# An antibody Fv against a cyanobacterial DUF3368 protein

The target, a DUF3368 domain-containing protein from Cyanophyceae: MLIKRVIINSSPLIVLFKSKQTDLLPQLFDEILVPGAVWDEVTAGRKNDVAATGLMKVSWAQRIEMTEISPEVLAWDLGKGESAVLGLALKKPGFAVIIDDRAARRCAQSFGVVTMLF

The starting antibody Fv: VH: QVQLVQSGAEVKKPGASVKVSCKASGYDLYYNPSTWVRQAPGQGLEWMGWILAAFGLINYAQRLQGRVTMTTDTSTSTAYMELRSLRSDDTAVYYCARLILGLRGRIRRYFDPWGQGTLVTVSS VL: DIQMTQSPSSLSASVGDRVTITCRASQSVSDKLNWYQQKPGKAPKLLISAADDLQSGVPSRFSGSGSGTDFTLTISSLQPDDFATYYCQQLIDLKATFGQGTKLEIK

Backbone model:
Amino acid sequence: MLIKRVIINSSPLIVLFKSKQTDLLPQLFDEILVPGAVWDEVTAGRKNDVAATGLMKVSWAQRIEMTEISPEVLAWDLGKGESAVLGLALKKPGFAVIIDDRAARRCAQSFGVVTMLF
Amino acid sequence: QVQLVQSGAEVKKPGASVKVSCKASGYDLYYNPSTWVRQAPGQGLEWMGWILAAFGLINYAQRLQGRVTMTTDTSTSTAYMELRSLRSDDTAVYYCARLILGLRGRIRRYFDPWGQGTLVTVSS
Amino acid sequence: DIQMTQSPSSLSASVGDRVTITCRASQSVSDKLNWYQQKPGKAPKLLISAADDLQSGVPSRFSGSGSGTDFTLTISSLQPDDFATYYCQQLIDLKATFGQGTKLEIK
Repeated sequence: MLIKRVIINSSPLIVLFKSKQTDLLPQLFDEILVPGAVWDEVTAGRKNDVAATGLMKVSWAQRIEMTEISPEVLAWDLGKGESAVLGLALKKPGFAVIIDDRAARRCAQSFGVVTMLF
Repeated sequence: QVQLVQSGAEVKKPGASVKVSCKASGYDLYYNPSTWVRQAPGQGLEWMGWILAAFGLINYAQRLQGRVTMTTDTSTSTAYMELRSLRSDDTAVYYCARLILGLRGRIRRYFDPWGQGTLVTVSS
Repeated sequence: DIQMTQSPSSLSASVGDRVTITCRASQSVSDKLNWYQQKPGKAPKLLISAADDLQSGVPSRFSGSGSGTDFTLTISSLQPDDFATYYCQQLIDLKATFGQGTKLEIK
């Protein structure tokens, strides 16, 4: 069964923009959530950074603000974006996460959050 | 030059398995899905499924679910399709193709290019 | 699964004829409909994507039209190179299905 709803972290998103492969995301997925922390990290780049300018232009990315992150996620001492992705995933049943960091993937697995290869 | 080159013809007995290879050149297999289509002699085209290494996504045709396995080896830029428990009605030419998922202006989804085809003959 | 039905299954025509081939989907596929040409012993070749978008290098005598469930491939003036089998294909749900094919033969 194909996964249709995803939450994506900074690194995969930046790689997709720089490789000119972001069209895959709306072609494969119906909902693509980007936590505010991830959004801010991606868009903090220089004005001609393709990922920074690209994220602001696409219609398929949904920015989601996180007001709190579960202490169980915070105990893993992950990066800010990764903590936001996993915190959001715990509140959103049916969403998979697109993350490439090994510790973040282990954290997701420990909570039964579906992770996608990247 | 974008192209797909498939492994050679195979003759198999019923109950055996076959694994067809498809070497891609001119594009990155990791970001481009590989799709498989077969054609029995004198018959039409039957879609078998596709695989995308990015995100680890696989979609098999329902008729073949449980008998087919699709894999990729991105280090060799090669896609594979394995069909198990072969029957005589699995005799066909097996094609690989690149699935284009385009979004510029309009959504465009199609197969291009195609491999040259691999004849698999299943006979007792 | 979405079923694609082509009509006719075969036809004979002369060089210079105008030929139309139809394809009907069992449910709406929007404009996610492609046309392929296949000659004996060869892989299929893409002619038209997105119902009406002619691929680079395909002669302008080929055209496509339609949306939803009913689609047409037209060859305005048939040439000797056009004798082949034609397939429609839908990809709205990324579970490709093909029509059964239309064999175009010389009269």

Residues are numbered sequentially along each chain, not by an antibody convention. The site combines a helical stretch of the target, from Leu16 to Leu28, with strand residue Ile98 and loop residues including Leu2 and Met116 to Phe118. Much of it is hydrophobic, with polar Ser19, Gln21, Asp23 and Gln27 alongside. All three heavy-chain CDR loops reach it.

Every structure here is predicted, and every verdict on binding is computed from those structures rather than measured. Each variant is built on, and compared with, the best design so far, called the working design.

Variant 1. The change is heavy-chain Ile107→Met, in CDR-H3, where isoleucine only grazes target Gln27. It is predicted to strengthen binding and enters the working design. Methionine packs against Gln27, while heavy-chain Arg108 and Arg109 each gain a hydrogen bond to that residue. A longer, unbranched side chain probably lets the loop settle closer.

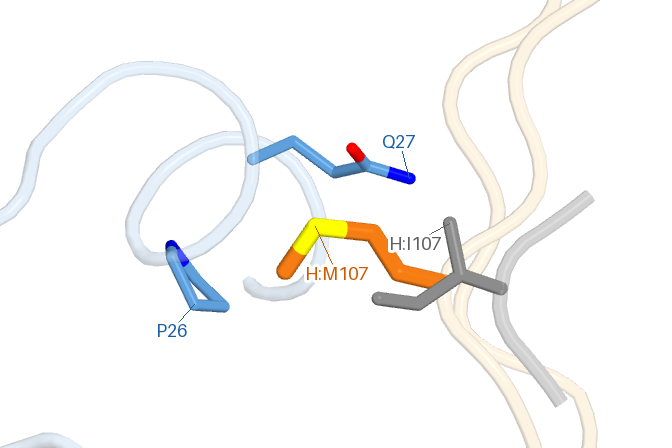
Heavy-chain Ile107→Met beside target Pro26 and Gln27, with the old side chain gray, the new one orange and the target blue. Only one of the repeated predictions is pictured each time, with dashes for its possible hydrogen bonds; the text follows the consensus of the predictions, so the two can differ.

Variant 2. Heavy-chain Gly56→Pro comes with Leu103→Phe. The glycine lightly touches target Leu117, and the leucine rests on target Asp23 and Pro26. The predicted effect is strongly negative, and no reliable complex emerges. Proline may distort CDR-H2, or the ring may crowd the helix; this pair cannot tell us which.

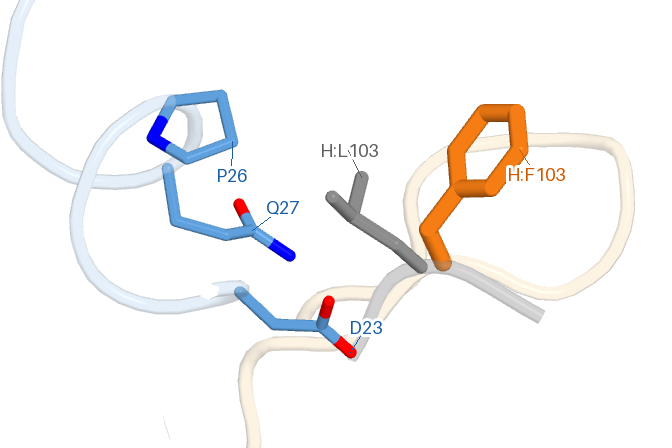
Heavy-chain Leu103→Phe, overlaid on the earlier pose, with target Asp23, Pro26 and Gln27.

Variant 3. Heavy-chain Tyr30→Glu and Met107→His replace residues that brush target Phe118 and pack on target Gln27, respectively. This is expected to be a much weaker binder, and its placement is uncertain. Both changes increase polarity, and a charge near Phe118 could be costly, but neither is isolated.

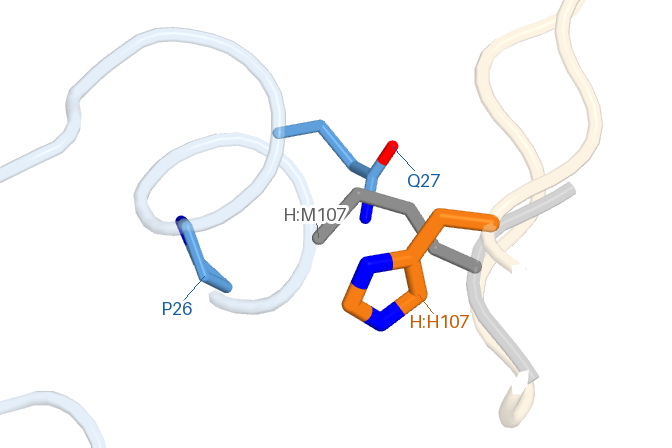
Heavy-chain Met107→His near target Pro26 and Gln27.

Variant 4. Heavy-chain Phe55→Tyr adds a hydroxyl to a ring surrounded by target Leu16, Leu24, Leu25, Leu28, Ile98, Met116 and Phe118. Its backbone also hydrogen-bonds to that of target Leu117. The change is expected to reduce affinity sharply, and the model no longer docks convincingly. The pocket probably offers a hydroxyl neither room nor a hydrogen-bond partner.

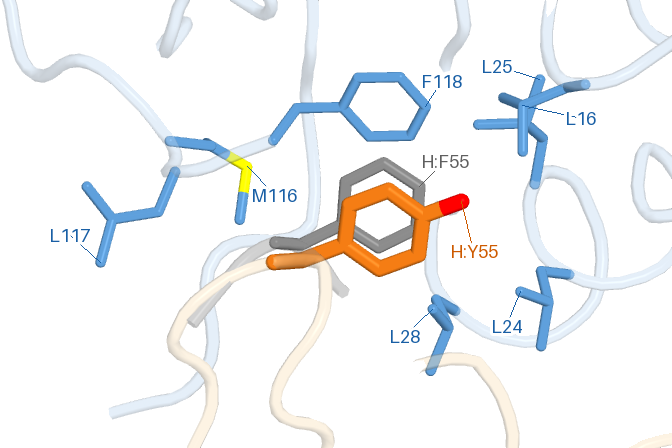
Heavy-chain Phe55→Tyr, overlaid on the earlier pose, among target residues including Leu16, Leu24, Leu28 and Phe118.

Variant 5. Heavy-chain Ala54→Val accompanies Arg108→Lys. The alanine scarcely meets target Leu117, and the arginine binds target Gln27 through its own backbone. The predicted effect is positive, so both are kept. Val54 packs on target Phe118 and Lys108 retains the backbone bond, although heavy-chain Tyr31 loses target Leu24. Added hydrophobic packing is a plausible reason, but the pair shares the credit.

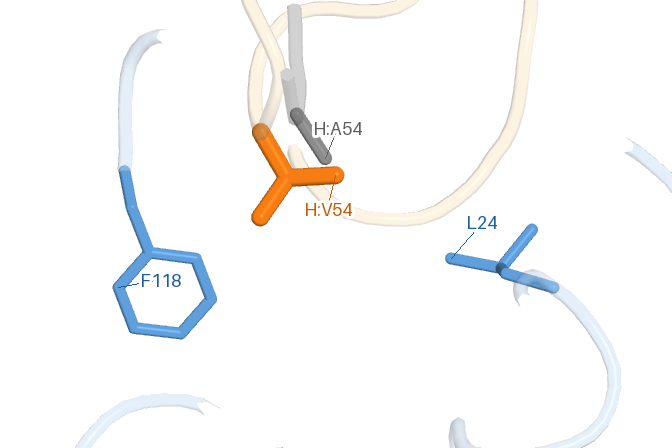
Heavy-chain Ala54→Val with target Leu24 and Phe118.

Variant 6. Heavy-chain Leu52→Glu alters a residue in marginal contact with target Leu24 and Leu28. It is predicted to weaken binding greatly, leaving no dependable pose. Even a lightly touching position can matter, here probably because a carboxylate would lose its surrounding water against two leucines.

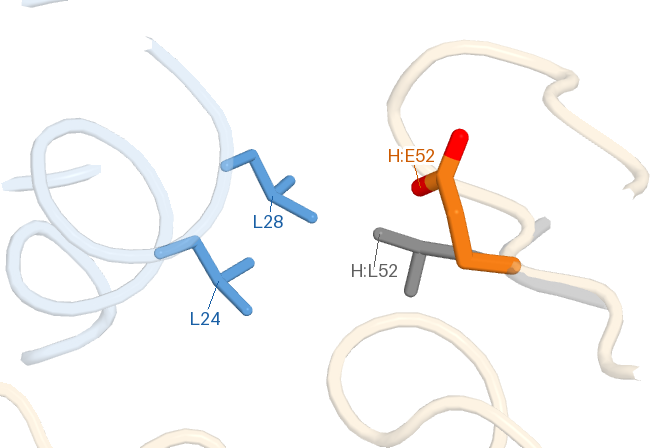
Heavy-chain Leu52→Glu, overlaid on the earlier pose, with target Leu24 and Leu28.

Variant 7. Heavy-chain Tyr30→Ala removes the ring that brushes target Phe118. This is expected to be a weaker binder. Alanine makes no consistent contact. Heavy-chain Phe55 gains target Leu25, but heavy-chain Tyr31 loses target Ser19, and heavy-chain Arg109 loses its bond to the target Gln27 backbone. The tyrosine may help position its neighbours.

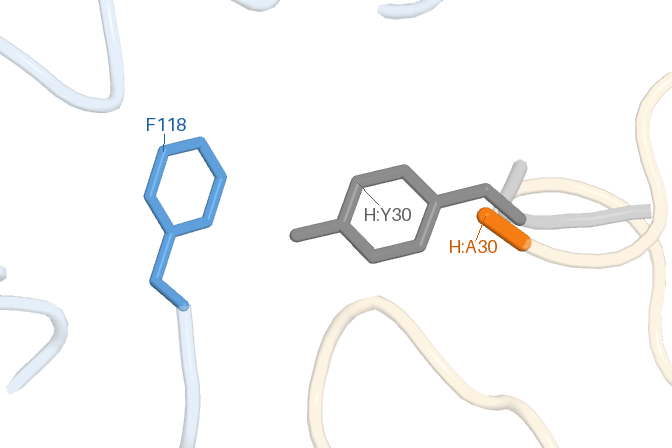
Heavy-chain Tyr30→Ala near target Phe118.

Variant 8. Heavy-chain Tyr31→Asn is paired with Leu57→Arg. The tyrosine covers target Leu16, Ser19 and Gln21, while the leucine lies against target Met116. Together they are expected to reduce affinity severely, with no trustworthy arrangement of the complex. Losing a broad ring or putting charge on a hydrophobic patch could each be responsible.

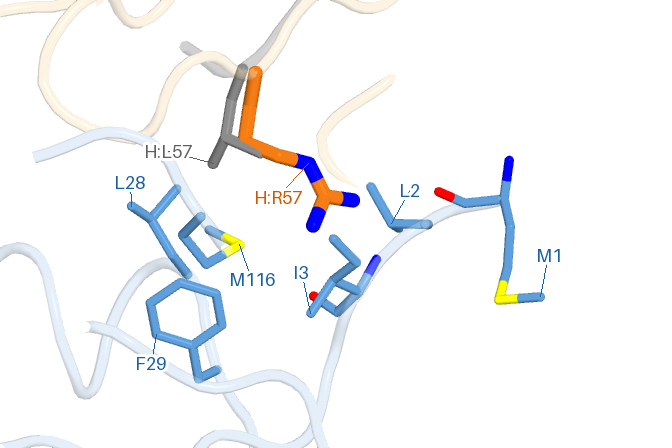
Heavy-chain Leu57→Arg, overlaid on the earlier pose, near target residues including Leu2, Leu28, Phe29 and Met116.

Variant 9. Heavy-chain Phe55→Tyr, in the hydrophobic pocket, is now combined with Arg109→Gly, which removes a residue hydrogen-bonded to both the side chain and backbone of target Gln27. The predicted effect is heavily negative, and the pose is unresolved. Given variant 4, tyrosine alone might explain this, so we learn little about glycine.

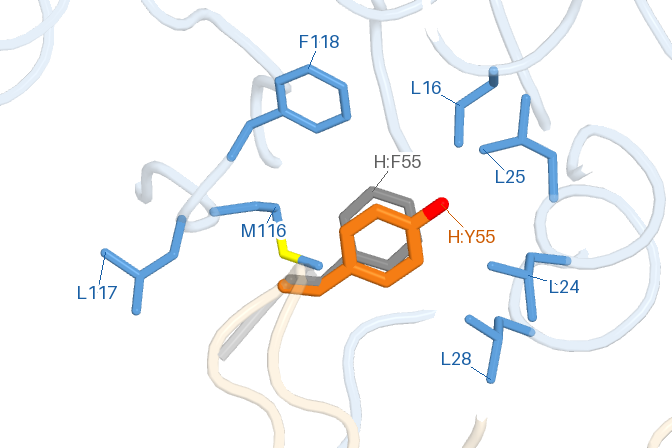
Heavy-chain Phe55→Tyr, overlaid on the earlier pose, with target residues including Leu24, Leu28, Met116 and Phe118.

Variant 10. Heavy-chain Val54→Gly and Arg109→Val alter the residues that pack on target Phe118 and hydrogen-bond to target Gln27. The pair is predicted to weaken binding substantially, and the Fv finds no clear position. Glycine has no side chain to pack and valine's cannot hydrogen-bond, so two holds may loosen at once.

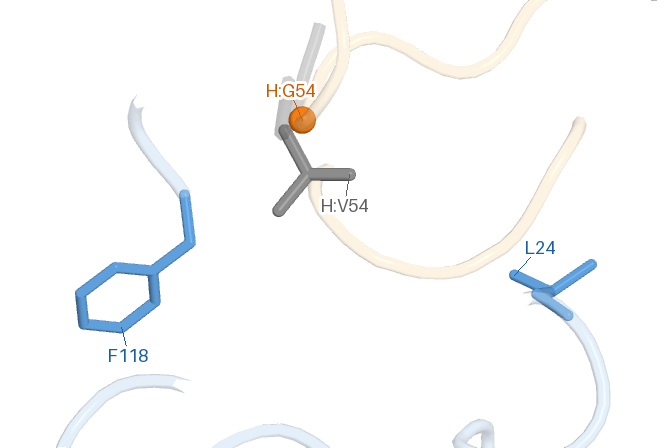
Heavy-chain Val54→Gly with target Leu24 and Phe118.

Variant 11. Heavy-chain Leu101→Glu and Leu103→Ala both lie in CDR-H3. The first leucine contacts target Gln27, the second target Asp23 and Pro26. A far weaker binder is expected, without a credible docking. Added charge and reduced bulk may both undermine the loop's fit along the helix.

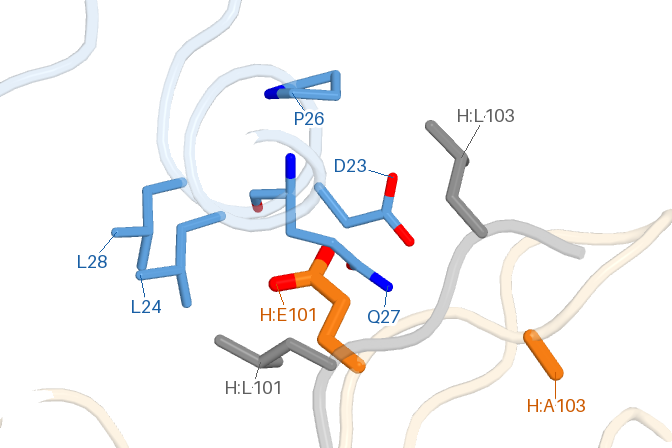
Heavy-chain Leu101→Glu and Leu103→Ala, overlaid on the earlier pose, with target Asp23, Leu24, Pro26, Gln27 and Leu28.

Variant 12. Heavy-chain Arg109→Leu, on its own, replaces the arginine bonded to target Gln27. It is expected to reduce affinity markedly, and the bound position becomes uncertain. Like glycine and valine before it, leucine has no side-chain hydrogen-bond donor, which suggests that arginine's polar reach matters here.

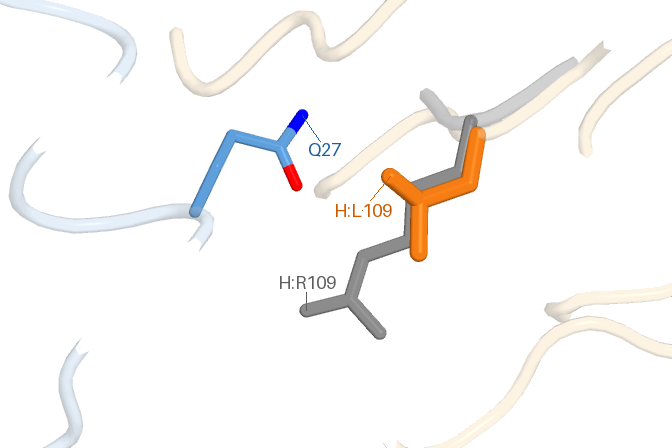
Heavy-chain Arg109→Leu, overlaid on the earlier pose, beside target Gln27.

Variant 13. Heavy-chain Val54→Met, against target Phe118, joins Leu101→Glu, against target Gln27. The predicted effect is strongly negative, with no settled complex. Glutamate, shared with variant 11, is a reasonable suspect because it lies near the target's leucines, but methionine could also be too long.

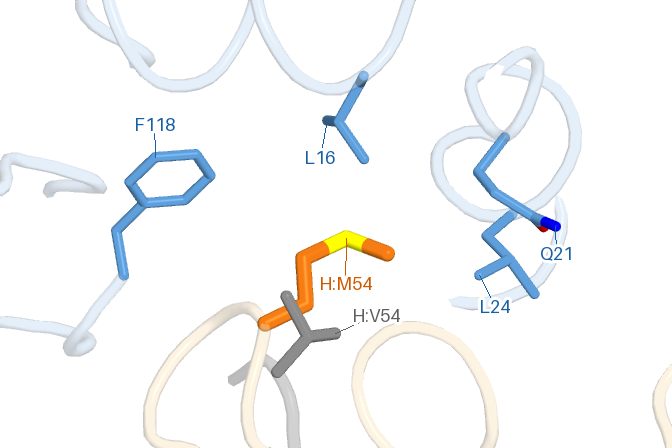
Heavy-chain Val54→Met with target Leu16, Gln21, Leu24 and Phe118.

Variant 14. Heavy-chain Leu57→Met comes with Lys108→Phe. The leucine packs on target Met116, and the lysine's backbone bonds to target Gln27. The pair is expected to enhance affinity and joins the working design. Met57 reaches target Leu28 and Phe29 as well as Met116, while Phe108 keeps the backbone bond.

Elsewhere, heavy-chain Val54 gains a backbone bond with target Phe118, and heavy-chain Asn59 meets target Leu2. Heavy-chain Phe55 trades target Met116 for Phe29, and heavy-chain Leu103 loses target Pro26. Flexible methionine may fill the hydrophobic patch better, though Phe108 could also contribute.

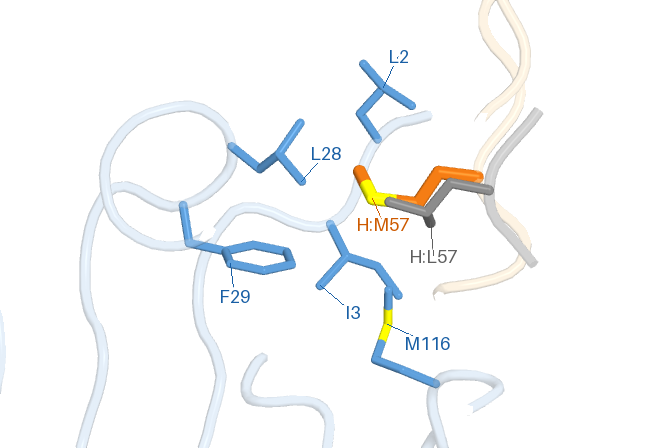
Heavy-chain Leu57→Met with target Leu2, Ile3, Leu28, Phe29 and Met116.

Variant 15. Heavy-chain Phe55→Tyr returns, with the ring now lying among target Leu24, Leu28, Phe29, Ile98 and Phe118. Once more it is predicted to weaken binding greatly, and no firm pose results. The rearranged pocket seems no more welcoming to a hydroxyl.

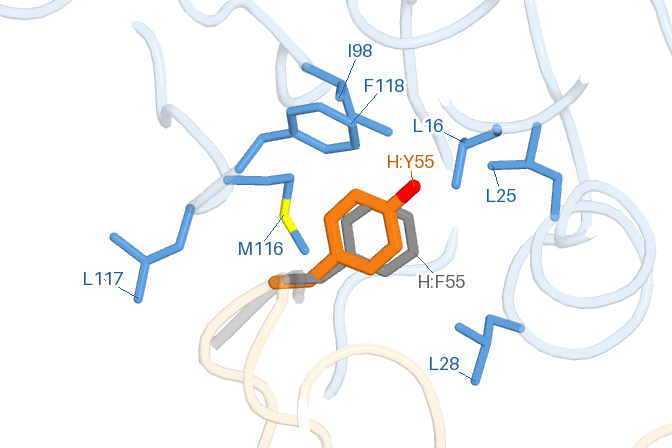
Heavy-chain Phe55→Tyr, overlaid on the earlier pose, with target residues including Leu28, Ile98 and Phe118.

Variant 16. Heavy-chain Tyr31→Asp and Phe55→His change the ring over target Leu16, Ser19 and Gln21 and the ring in the pocket. This is expected to be a much weaker binder, with its placement in doubt. The result fits a pocket that disfavors polar rings, although losing Tyr31 may matter too.

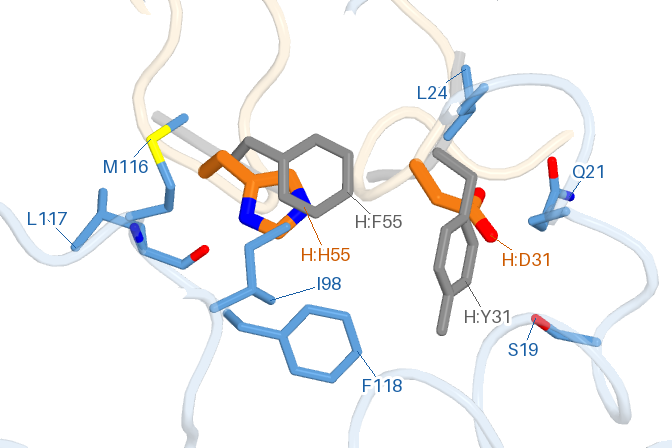
Heavy-chain Tyr31→Asp and Phe55→His, overlaid on the earlier pose, with target residues including Ser19, Gln21, Leu24 and Phe118.

Variant 17. Heavy-chain Leu101→Ile is paired with light-chain Leu94→Met. The former leucine packs on target Leu24, Gln27 and Leu28; the latter just skims Gln27 and Leu28. The predicted effect is large and negative. Both replacements keep those contacts, but heavy-chain Val54 loses its backbone bond to target Phe118, and heavy-chain Asn59 and Met107 lose target Leu2 and Pro26, respectively. The local contacts do not explain so large a drop; the whole Fv may shift subtly.

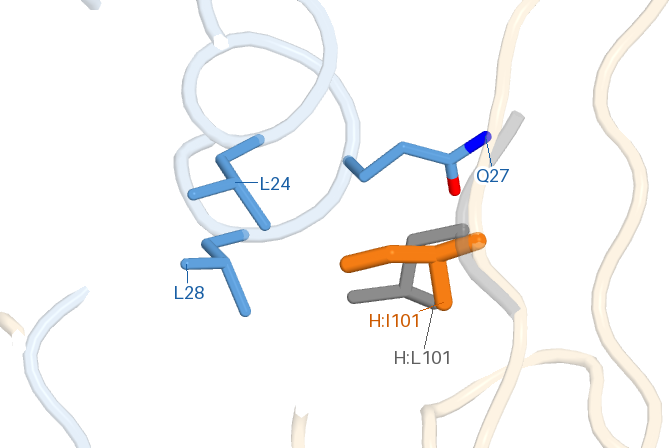
Heavy-chain Leu101→Ile with target Leu24, Gln27 and Leu28.

The best design overall is variant 14, carrying heavy-chain Ala54→Val, Leu57→Met, Ile107→Met and Arg108→Phe. Its interface is modelled with confidence, and it is expected to be a much stronger binder than the starting Fv.

Its sequence: VH: QVQLVQSGAEVKKPGASVKVSCKASGYDLYYNPSTWVRQAPGQGLEWMGWILAVFGMINYAQRLQGRVTMTTDTSTSTAYMELRSLRSDDTAVYYCARLILGLRGRMFRYFDPWGQGTLVTVSS VL: DIQMTQSPSSLSASVGDRVTITCRASQSVSDKLNWYQQKPGKAPKLLISAADDLQSGVPSRFSGSGSGTDFTLTISSLQPDDFATYYCQQLIDLKATFGQGTKLEIK

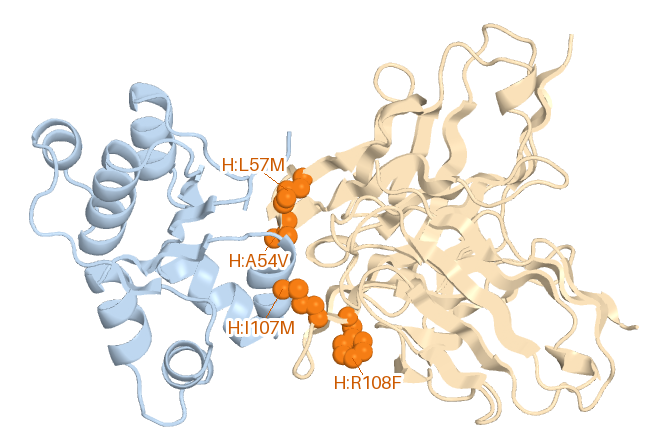
The final complex, with the target pale blue, the binder pale orange and the changed side chains as orange spheres.

The predictions favor two main holds on this target. The first is hydrophobic. Heavy-chain Phe55 fills the pocket formed by target Leu24, Leu28, Phe29, Ile98 and Phe118, flanked by nonpolar heavy-chain Leu52, Val54 and Met57. Backbone hydrogen bonds tie this loop to target Leu117 and Phe118.

The second centres on target Gln27, where the predictions favor heavy-chain Arg109 as a hydrogen-bond donor and Met107 and Leu101 for packing. Heavy-chain Gly102 and position 108 add backbone bonds, which arginine, lysine and phenylalanine at 108 all preserve. Around the edge, the favored design keeps heavy-chain Tyr30 and Tyr31, with Leu103 against target Asp23.

The clearest things to avoid, all in the heavy chain, are a hydroxyl on the ring at 55, a negative charge at 52, a nonpolar side chain at 109 and trimming Tyr30 to alanine. Polar or charged replacements at 31, 57 and 101 also look unfavorable, though they appear only alongside other changes.